Interviewer: The target is a DOT1 domain-containing protein from Myxococcota: MDGKPVASAPGSRPGSPERPPADDSLQLRVRRARADIESGALRGDALLQFLLSVPTSERDGWVDALLGFDEPPPDIEDLPRGAVPYLPCGVDEILAMVAEVPLRRDDTFVDLGSGLGRVAILAHLLSGARAQGVEIQEPLVHRARACCAELALPLVSFVHANAADIELDGSVFFLYSPFNGEMLSAVLRRLEDVARRRPIVVCAVDFELHGVPWLRERKTPKVSLTLYDSCVPGVPLR

The starting binder is a nanobody, numbered sequentially along its chain: QVQLVETGGGLVQPGGSLRLSCTASGFTFDKKLMTWYRQAPGKQRELVAVIASSGGRTNYTDSVRGRFTISRDNTKNMVYLQMNSLKPEDTAVYYCNVNFQNSWGQGTQVTVSS

A model of the two together, with the target as the first chain:
């Protein structure tokens, strides 16, 4: 109905709608999963097993429905050179990252270029780690914060900033679809400052870091995911 | 050292189809995000499509969504752009690119004209 209030009109049927399609069943499962996330019942291994029960080809769309990210906002016109158009990191890459780091409850996870927040939110839900997203596009930050409020996730936060311009602190850092040129160099300089104070892991999806002497590459079974352990003299191993 | 070679352009009537190919070398192809760009005469180069390293996730600029399909073959180091329902405004030189780097091939000309 074209924006008119028809809930009580002849075409409306409050009370007993029919539920034949598979899409309606998925929406019911999504609503139940959201409630279980909010209550704390669907976290860690329970969430992992639930996601693995979703067919691989449907997993990304299912998580977007779960988080309310079905319609992403358009990119801002002034994206810095090297910023990636909206293309969220795959759920399977996130599952691999959590397992292969491994991401632990006592970690602080930081997603550099967090978009709508899929990576930071799932990293927290799967591991219990405190998570932060850094995102230059303010509308994406607002939607990510709204998602966390609705799901009662006080240990997940989002900062509206250019990752190249802020102080960073954390133990595991995530980069999806590269910053290039000066932006990546600036981010890496800030990460080196953190690595001098504590051991860190840098996660890269869909690209690789080369020529970074304070990082040691660690390959994973997921081809798109490469890990890098910091390697700074006088700093204990993680 | 990155080398990108685009092929498959040509002259086509409105409503027609073309399939562009890009051969890539000099980098670890199956770990990299790939893109297609286009540049019309007198205009800035613009993003057309993007594909994740695995090939499973894609995105498009609004003007081509539903008409163009990006794909890749990681065993052959190839990226493709299937262009259907072509319009005169699709006339441009098309370029593939890796990780949004400033390293470009010659491109391939697409001309949509009656």
């Amino acid at each position: 109905m074209d924006g008119k209030p028809v809930a009580s009109a002849p075409g409306s049927r409050p009370g007993s709608p029919e539920r034949p399609p598979a899409d309606d069943s998925l929406q019911l499962r999504v609503r139940r999963a959201r409630a279980d996330i909010e209550s704390g019942a669907l976290r860690g291994d329970a969430l992992l097993q639930f996601l693995l029960s979703v067919p691989t080809s449907e997993r990304d769309g299912w998580v977007d429905a779960l988080l309310g990210f079905d319609e992403p906002p358009p990119d801002i016109e002034d994206l810095p050179r090297g910023a990636v158009p909206y293309l969220p990191c795959g759920v399977d890459e996130i599952l691999a990252m959590v397992a292969e780091v491994p991401l632990r409850r006592d970690d602080t996870f930081v997603d550099l270029g967090s978009g709508l927040g899929r990576v930071a939110i799932l990293a927290h839900l799967l591991s219990g780690a405190r998570a932060q997203g850094v995102e230059i596009q303010e509308p994406l930050v607002h939607r990510a914060r709204a998602c966390c409020a609705e799901l009662a996730l006080p240990l997940v936060s989002f900062v509206h900033a250019n990752a190249a311009d802020i102080e960073l602190d954390g133990s595991v850092f995530f980069l999806y679809s590269p910053f290039n040129g000066e932006m990546l160099s600036a981010v890496l300089r800030r990460l080196e400052d953190v690595a001098r104070r504590r051991p860190i892991v840098v996660c890269a999806v869909d690209f690789e870091l080369h020529g970074v002497p304070w990082l040691r590459e660690r390959k994973t079974p997921k081809v798109s995911l490469t890990l890098y352990d910091s390697c700074v003299p006088g700093v204990p191993l993680r | 050292q990155v080398q990108l070679v685009e092929t498959g352009g040509g002259l086509v009537q409105p409503g027609g189809s073309l399939r562009l190919s890009c051969t890539a070398s000099g980098f670890t192809f199956d770990k990299k995000l790939m893109t297609w760009y286009r540049q019309a005469p007198g205009k800035q180069r613009e993003l057309v499509a993007v594909i994740a390293s695995s090939g499973g996730r894609t995105n498009y600029t609004d003007s081509v969504r539903g008409r163009f399909t990006i794909s890749r073959d990681n065993t052959k180091n190839m990226v493709y752009l299937q262009m259907n329902s072509l319009k005169p405004e699709d006339t441009a030189v098309y370029y593939c690119n890796v990780n949004f780097q400033n390293s470009w091939g010659q491109g391939t000309q697409v001309t949509v004209s009656s």

Designer: All structures and binding effects here are computed rather than measured, so they may be mistaken.

Interviewer: The binder's L33, in CDR1, shares a backbone hydrogen bond with the target's D206. How does L33F compare with the starting sequence?

Designer: Its predicted affinity falls short. Phenylalanine keeps that bond and lies against the target's V84, P178 and D206, but the rigid ring may fit less comfortably than leucine.

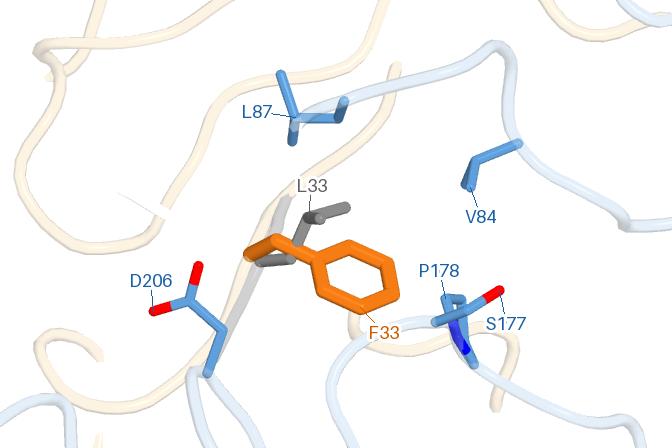
L33F near the target's V84, P178 and D206, with the old side chain gray, the new one orange and target residues blue. Each close-up shows one of several predicted models, with close polar atoms joined by dashes; some don't hold up in repeat predictions, and the text doesn't count them.

Interviewer: Evaluate K31H, also in CDR1. The lysine touches the target's E208 and hydrogen-bonds to the backbone of its F207 and V223.

Designer: It probably underperforms in the prediction. Histidine hydrogen-bonds to E208 and touches V223, but both bonds to the target's backbone disappear, which likely outweighs the gain.

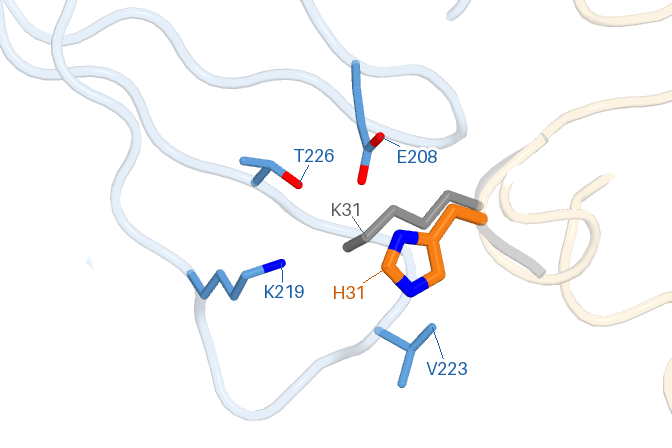
K31H with the target's E208 and V223.

Interviewer: In CDR2, S53 hydrogen-bonds to the target's D206 through backbone and side chain. Does S53N enhance binding?

Designer: No, predicted binding drops sharply. This mutant has no reliable modelled placement, so I can only suggest that asparagine is too large there.

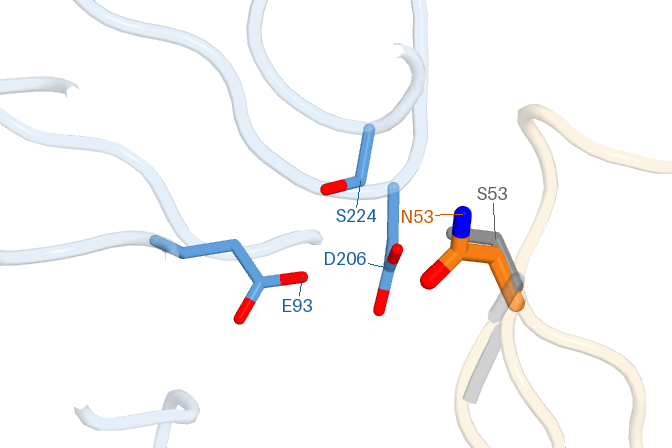
S53N with the target's D206 and S224.

Interviewer: T28, in CDR1, only grazes the target's E208. What does T28H do to affinity?

Designer: Predicted affinity increases. Histidine rests against E208 and hydrogen-bonds to it, probably because it reaches a carboxylate too distant for threonine. This mutant becomes the parent sequence for further changes.

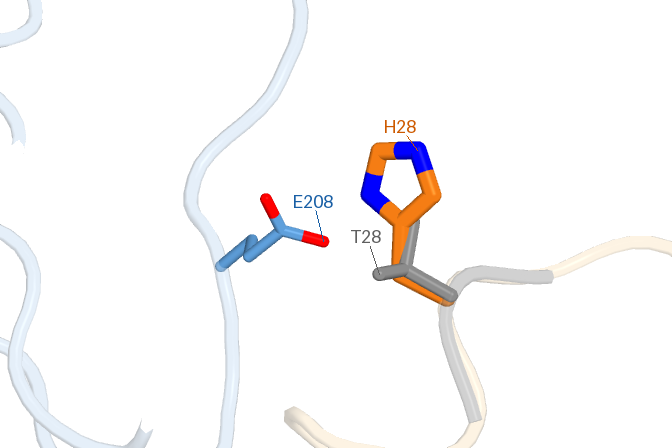
T28H with the target's E208.

Interviewer: T58, in CDR2, has only slight contact with the target's L87. Should T58S bind worse than the parent sequence?

Designer: No, it is expected to bind better, and we keep it. Serine is just as distant from L87, but the binder's L33 and N59 gain contact with the target's D206 and Y86, respectively. Any benefit may be indirect.

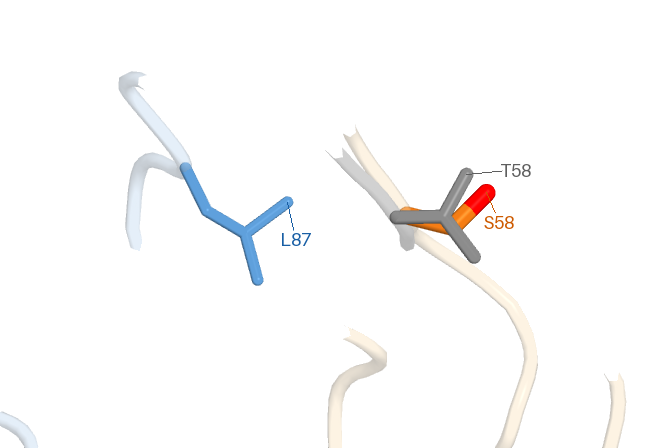
T58S with the target's L87.

Interviewer: On this parent sequence, S53 still hydrogen-bonds to the target's D206. How does S53N compare here?

Designer: It falls far short in predicted affinity. Asparagine touches the target's D206 and S224 and keeps the backbone bond, but the side-chain bond is gone. Serine's short hydroxyl seems better placed for that aspartate.

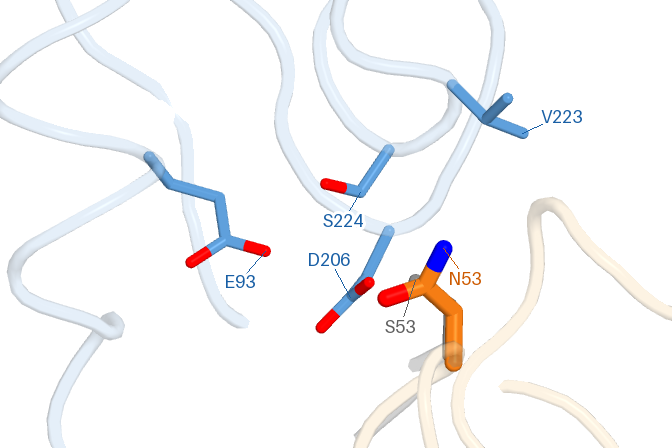
S53N with the target's D206, V223 and S224.

Interviewer: Evaluate R57N, in CDR2. On the target, the arginine touches G90, forms a salt bridge with E93, and hydrogen-bonds to Y176 and the P88 backbone.

Designer: It is predicted to underperform. Asparagine gives up all of those and just leans on the target's L87. It probably lacks the reach and charge to serve these partners.

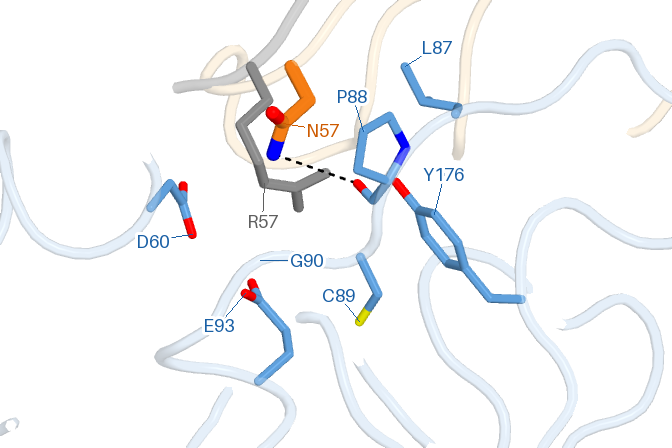
R57N with the target's L87, P88, G90, E93 and Y176.

Interviewer: A52, in CDR2, lightly brushes the target's L87, Y176 and D206. Does A52I enhance binding?

Designer: No, it greatly reduces predicted binding. Isoleucine settles against L87, but the binder's R57 loses the target's G90, E93 and Y176. The extra bulk likely displaces that arginine.

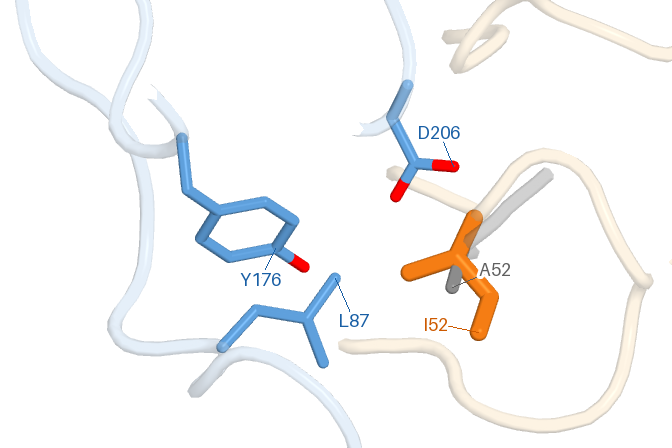
A52I with the target's L87, Y176 and D206.

Interviewer: K32, in CDR1, touches the target's F207 and forms a salt bridge with its E208. What is the effect of K32Y?

Designer: Computed affinity increases, so this change joins the parent sequence. Tyrosine lies against F207 and E208 and hydrogen-bonds to E208 and the target's H210. In CDR3, the binder's N99 gains a bond to the target's F179 backbone, and its F100 meets H210. A ring with a hydroxyl apparently more than replaces the salt bridge.

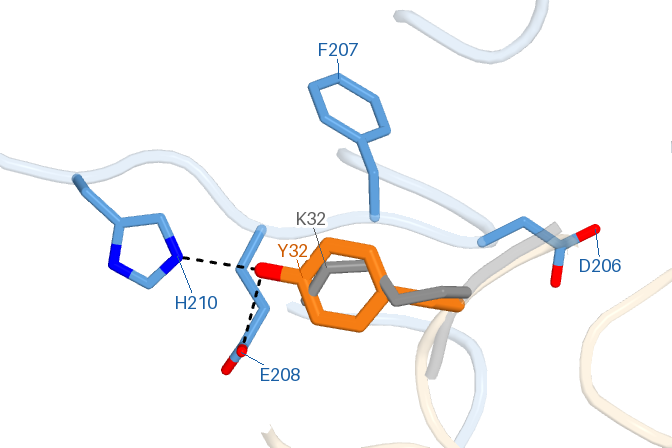
K32Y with the target's F207, E208 and H210.

Interviewer: With the binder's Y32 now engaging F207, E208 and H210, should Y32R bind worse?

Designer: Yes, worse in the prediction. Arginine retains only the F207 contact, and those CDR3 gains vanish. Both lysine and arginine trail tyrosine, suggesting that the ring and hydroxyl matter more than positive charge.

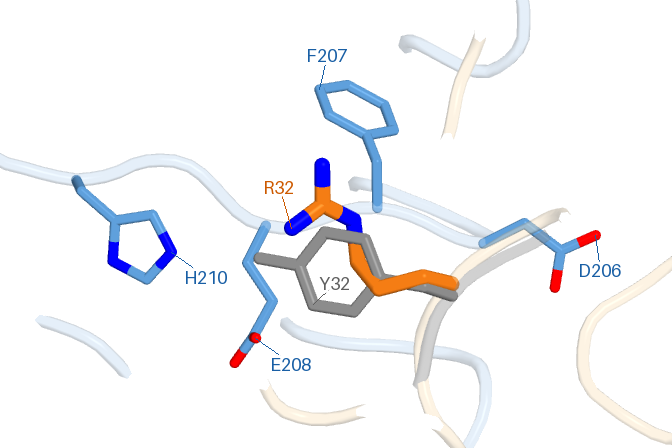
Y32R with the target's F207, E208 and H210.

Interviewer: The binder's R57 now touches the target's C89 and G90 and hydrogen-bonds to its Y176 and P88 backbone. How does R57Y compare?

Designer: Its modelled affinity falls short. Tyrosine hydrogen-bonds to the target's D60 and R118 and touches L87, P88 and G90. Like asparagine, though, it loses the bonds to P88 and Y176, which may be the valuable ones.

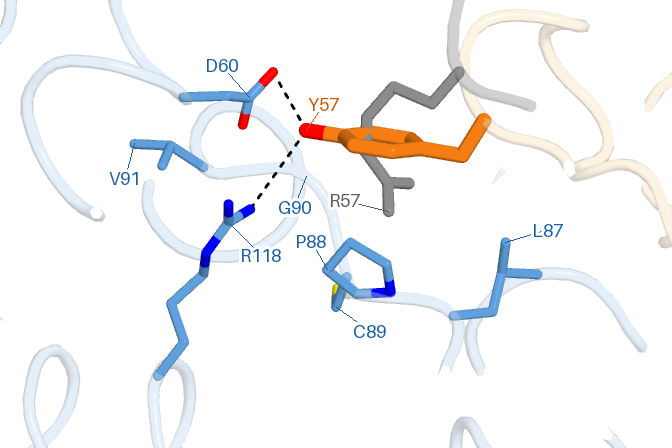
R57Y with the target's D60, L87, P88, G90 and R118.

Interviewer: Evaluate L33H. The binder's leucine now rests against the target's D206 as well as bonding to its backbone.

Designer: It is expected to underperform by a wide margin. Histidine keeps both interactions, so the contacts don't explain the drop. A polar ring may be costly to bury here.

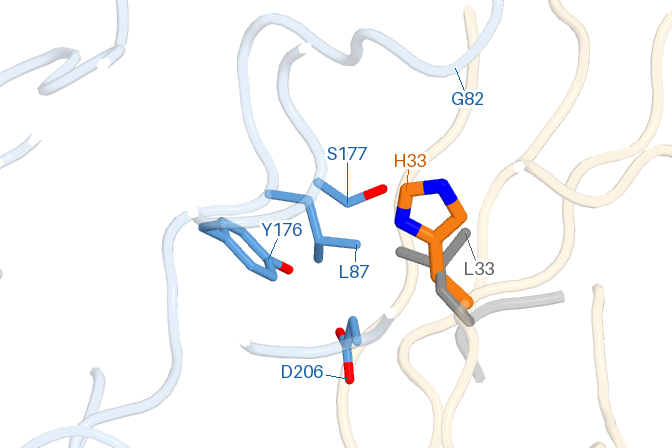
L33H with the target's L87, Y176 and D206.

Interviewer: N59, in CDR2, touches the target's P85 and hydrogen-bonds to its Y86 backbone. Does N59V enhance binding?

Designer: No, it reduces predicted binding. Valine touches the target's L87 instead. Its side chain cannot hydrogen-bond, which probably leaves the Y86 backbone short of a partner.

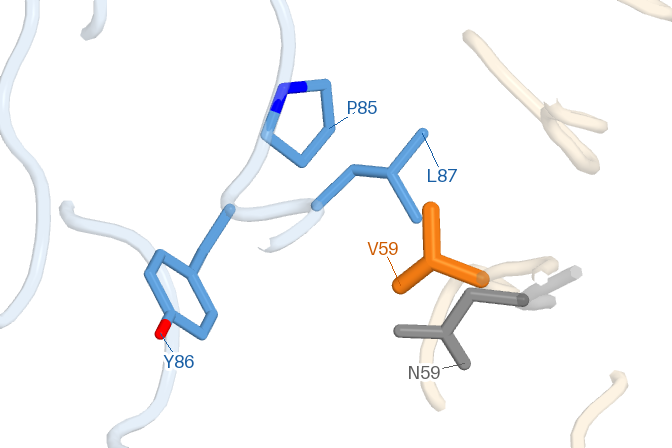
N59V with the target's P85, Y86 and L87.

Interviewer: V50, in CDR2, sits against the target's L87. What does V50P do to affinity?

Designer: There is no discernible predicted effect, so valine stays. Proline keeps L87 and adds the target's P85. Either compact, nonpolar residue seems adequate.

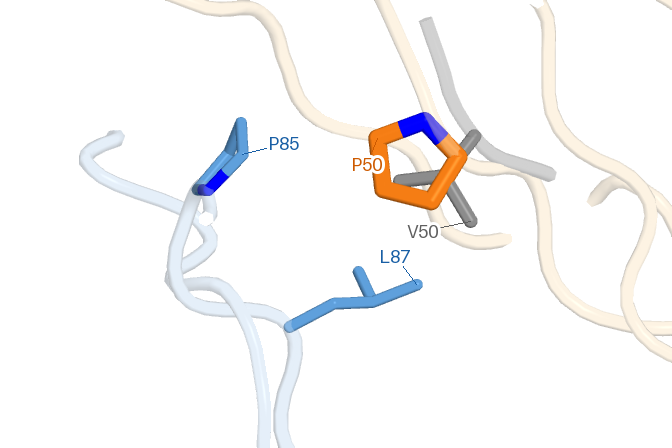
V50P with the target's P85 and L87.

Interviewer: Back at the binder's L33, which touches and backbone-bonds to the target's D206, should L33K bind worse?

Designer: Yes, it is predicted to bind worse. Lysine preserves those interactions and reaches the target's S177, but forms no salt bridge with D206. Its charge may be poorly compensated, and the binder's H28 also loses some contact with the target's E208.

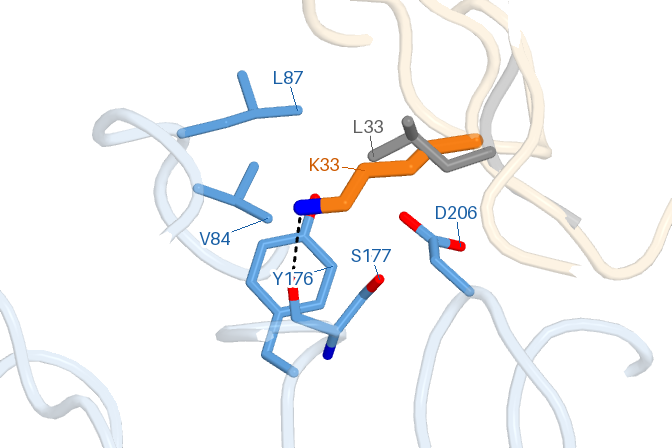
L33K with the target's S177 and D206.

Interviewer: How does L33N compare, replacing that same leucine against the target's D206?

Designer: It falls far short in predicted affinity, although asparagine keeps the same contacts and the binder's R57 gains a salt bridge with D206. Since phenylalanine, histidine and lysine also lose, I infer that both leucine's shape and its nonpolar character matter.

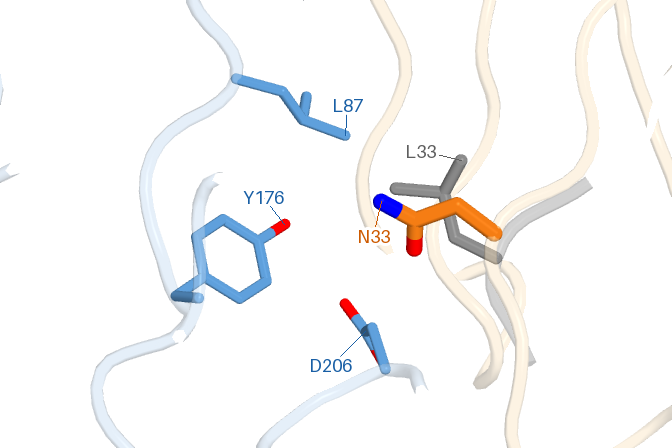
L33N with the target's L87, Y176 and D206.

Interviewer: Evaluate A52Y. The binder's alanine is still just within reach of the target's L87, Y176 and D206.

Designer: It is predicted to underperform heavily. Tyrosine touches L87 and Y176 and hydrogen-bonds to the target's P88 backbone, but the binder's R57 loses G90 and Y176. As with isoleucine, a bigger residue seems to crowd out its neighbor.

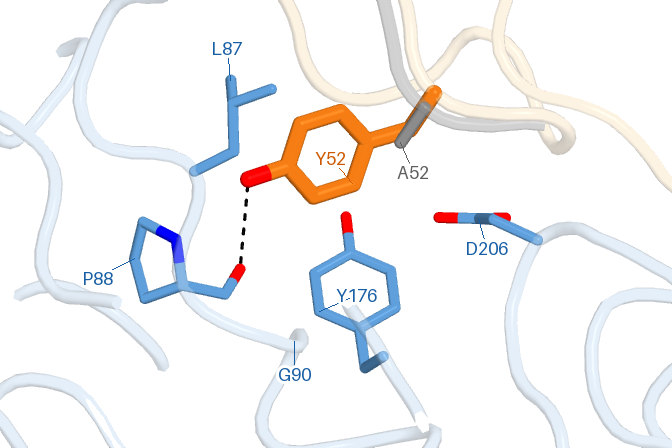
A52Y with the target's L87, P88, G90 and Y176.

Interviewer: Which design comes out best overall?

Designer: The one carrying T28H, K32Y and T58S. It has a confidently modelled interface and is predicted to bind far better than the start: QVQLVETGGGLVQPGGSLRLSCTASGFHFDKYLMTWYRQAPGKQRELVAVIASSGGRSNYTDSVRGRFTISRDNTKNMVYLQMNSLKPEDTAVYYCNVNFQNSWGQGTQVTVSS

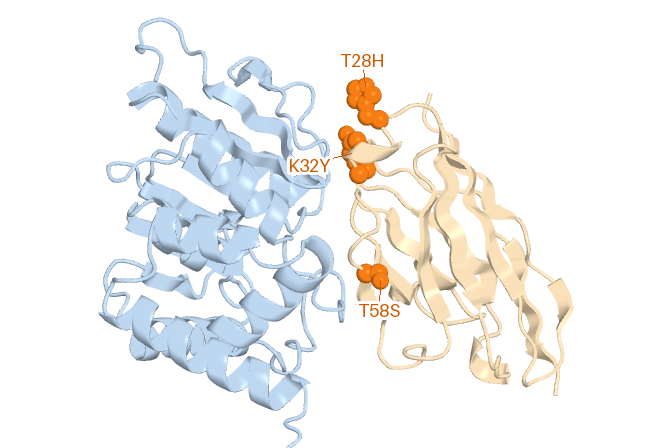
The final complex, with the target pale blue, the binder pale orange and the changed side chains as orange spheres.

Interviewer: What does this target want from a binder?

Designer: The predictions favor a binder that engages two stretches of target loop. Along D206 to H210, they favor histidine at binder position 28 and tyrosine at 32, both hydrogen-bonding to E208, with K31 and L33 pairing with the target's backbone and a small serine at 53 bonding to D206.

Along the target's P85 to G90, they favor a compact nonpolar residue at binder position 50, asparagine at 59 for the Y86 backbone, and arginine at 57 for the P88 backbone and nearby Y176. Serine is preferred to threonine at 58, for unclear reasons.

They argue against bulk at 52, asparagine at 53, polar or aromatic replacements at 33, and positive residues in place of Y32. Extra contacts tend not to pay when they cost the hydrogen bonds that K31, S53, R57 and N59 already make.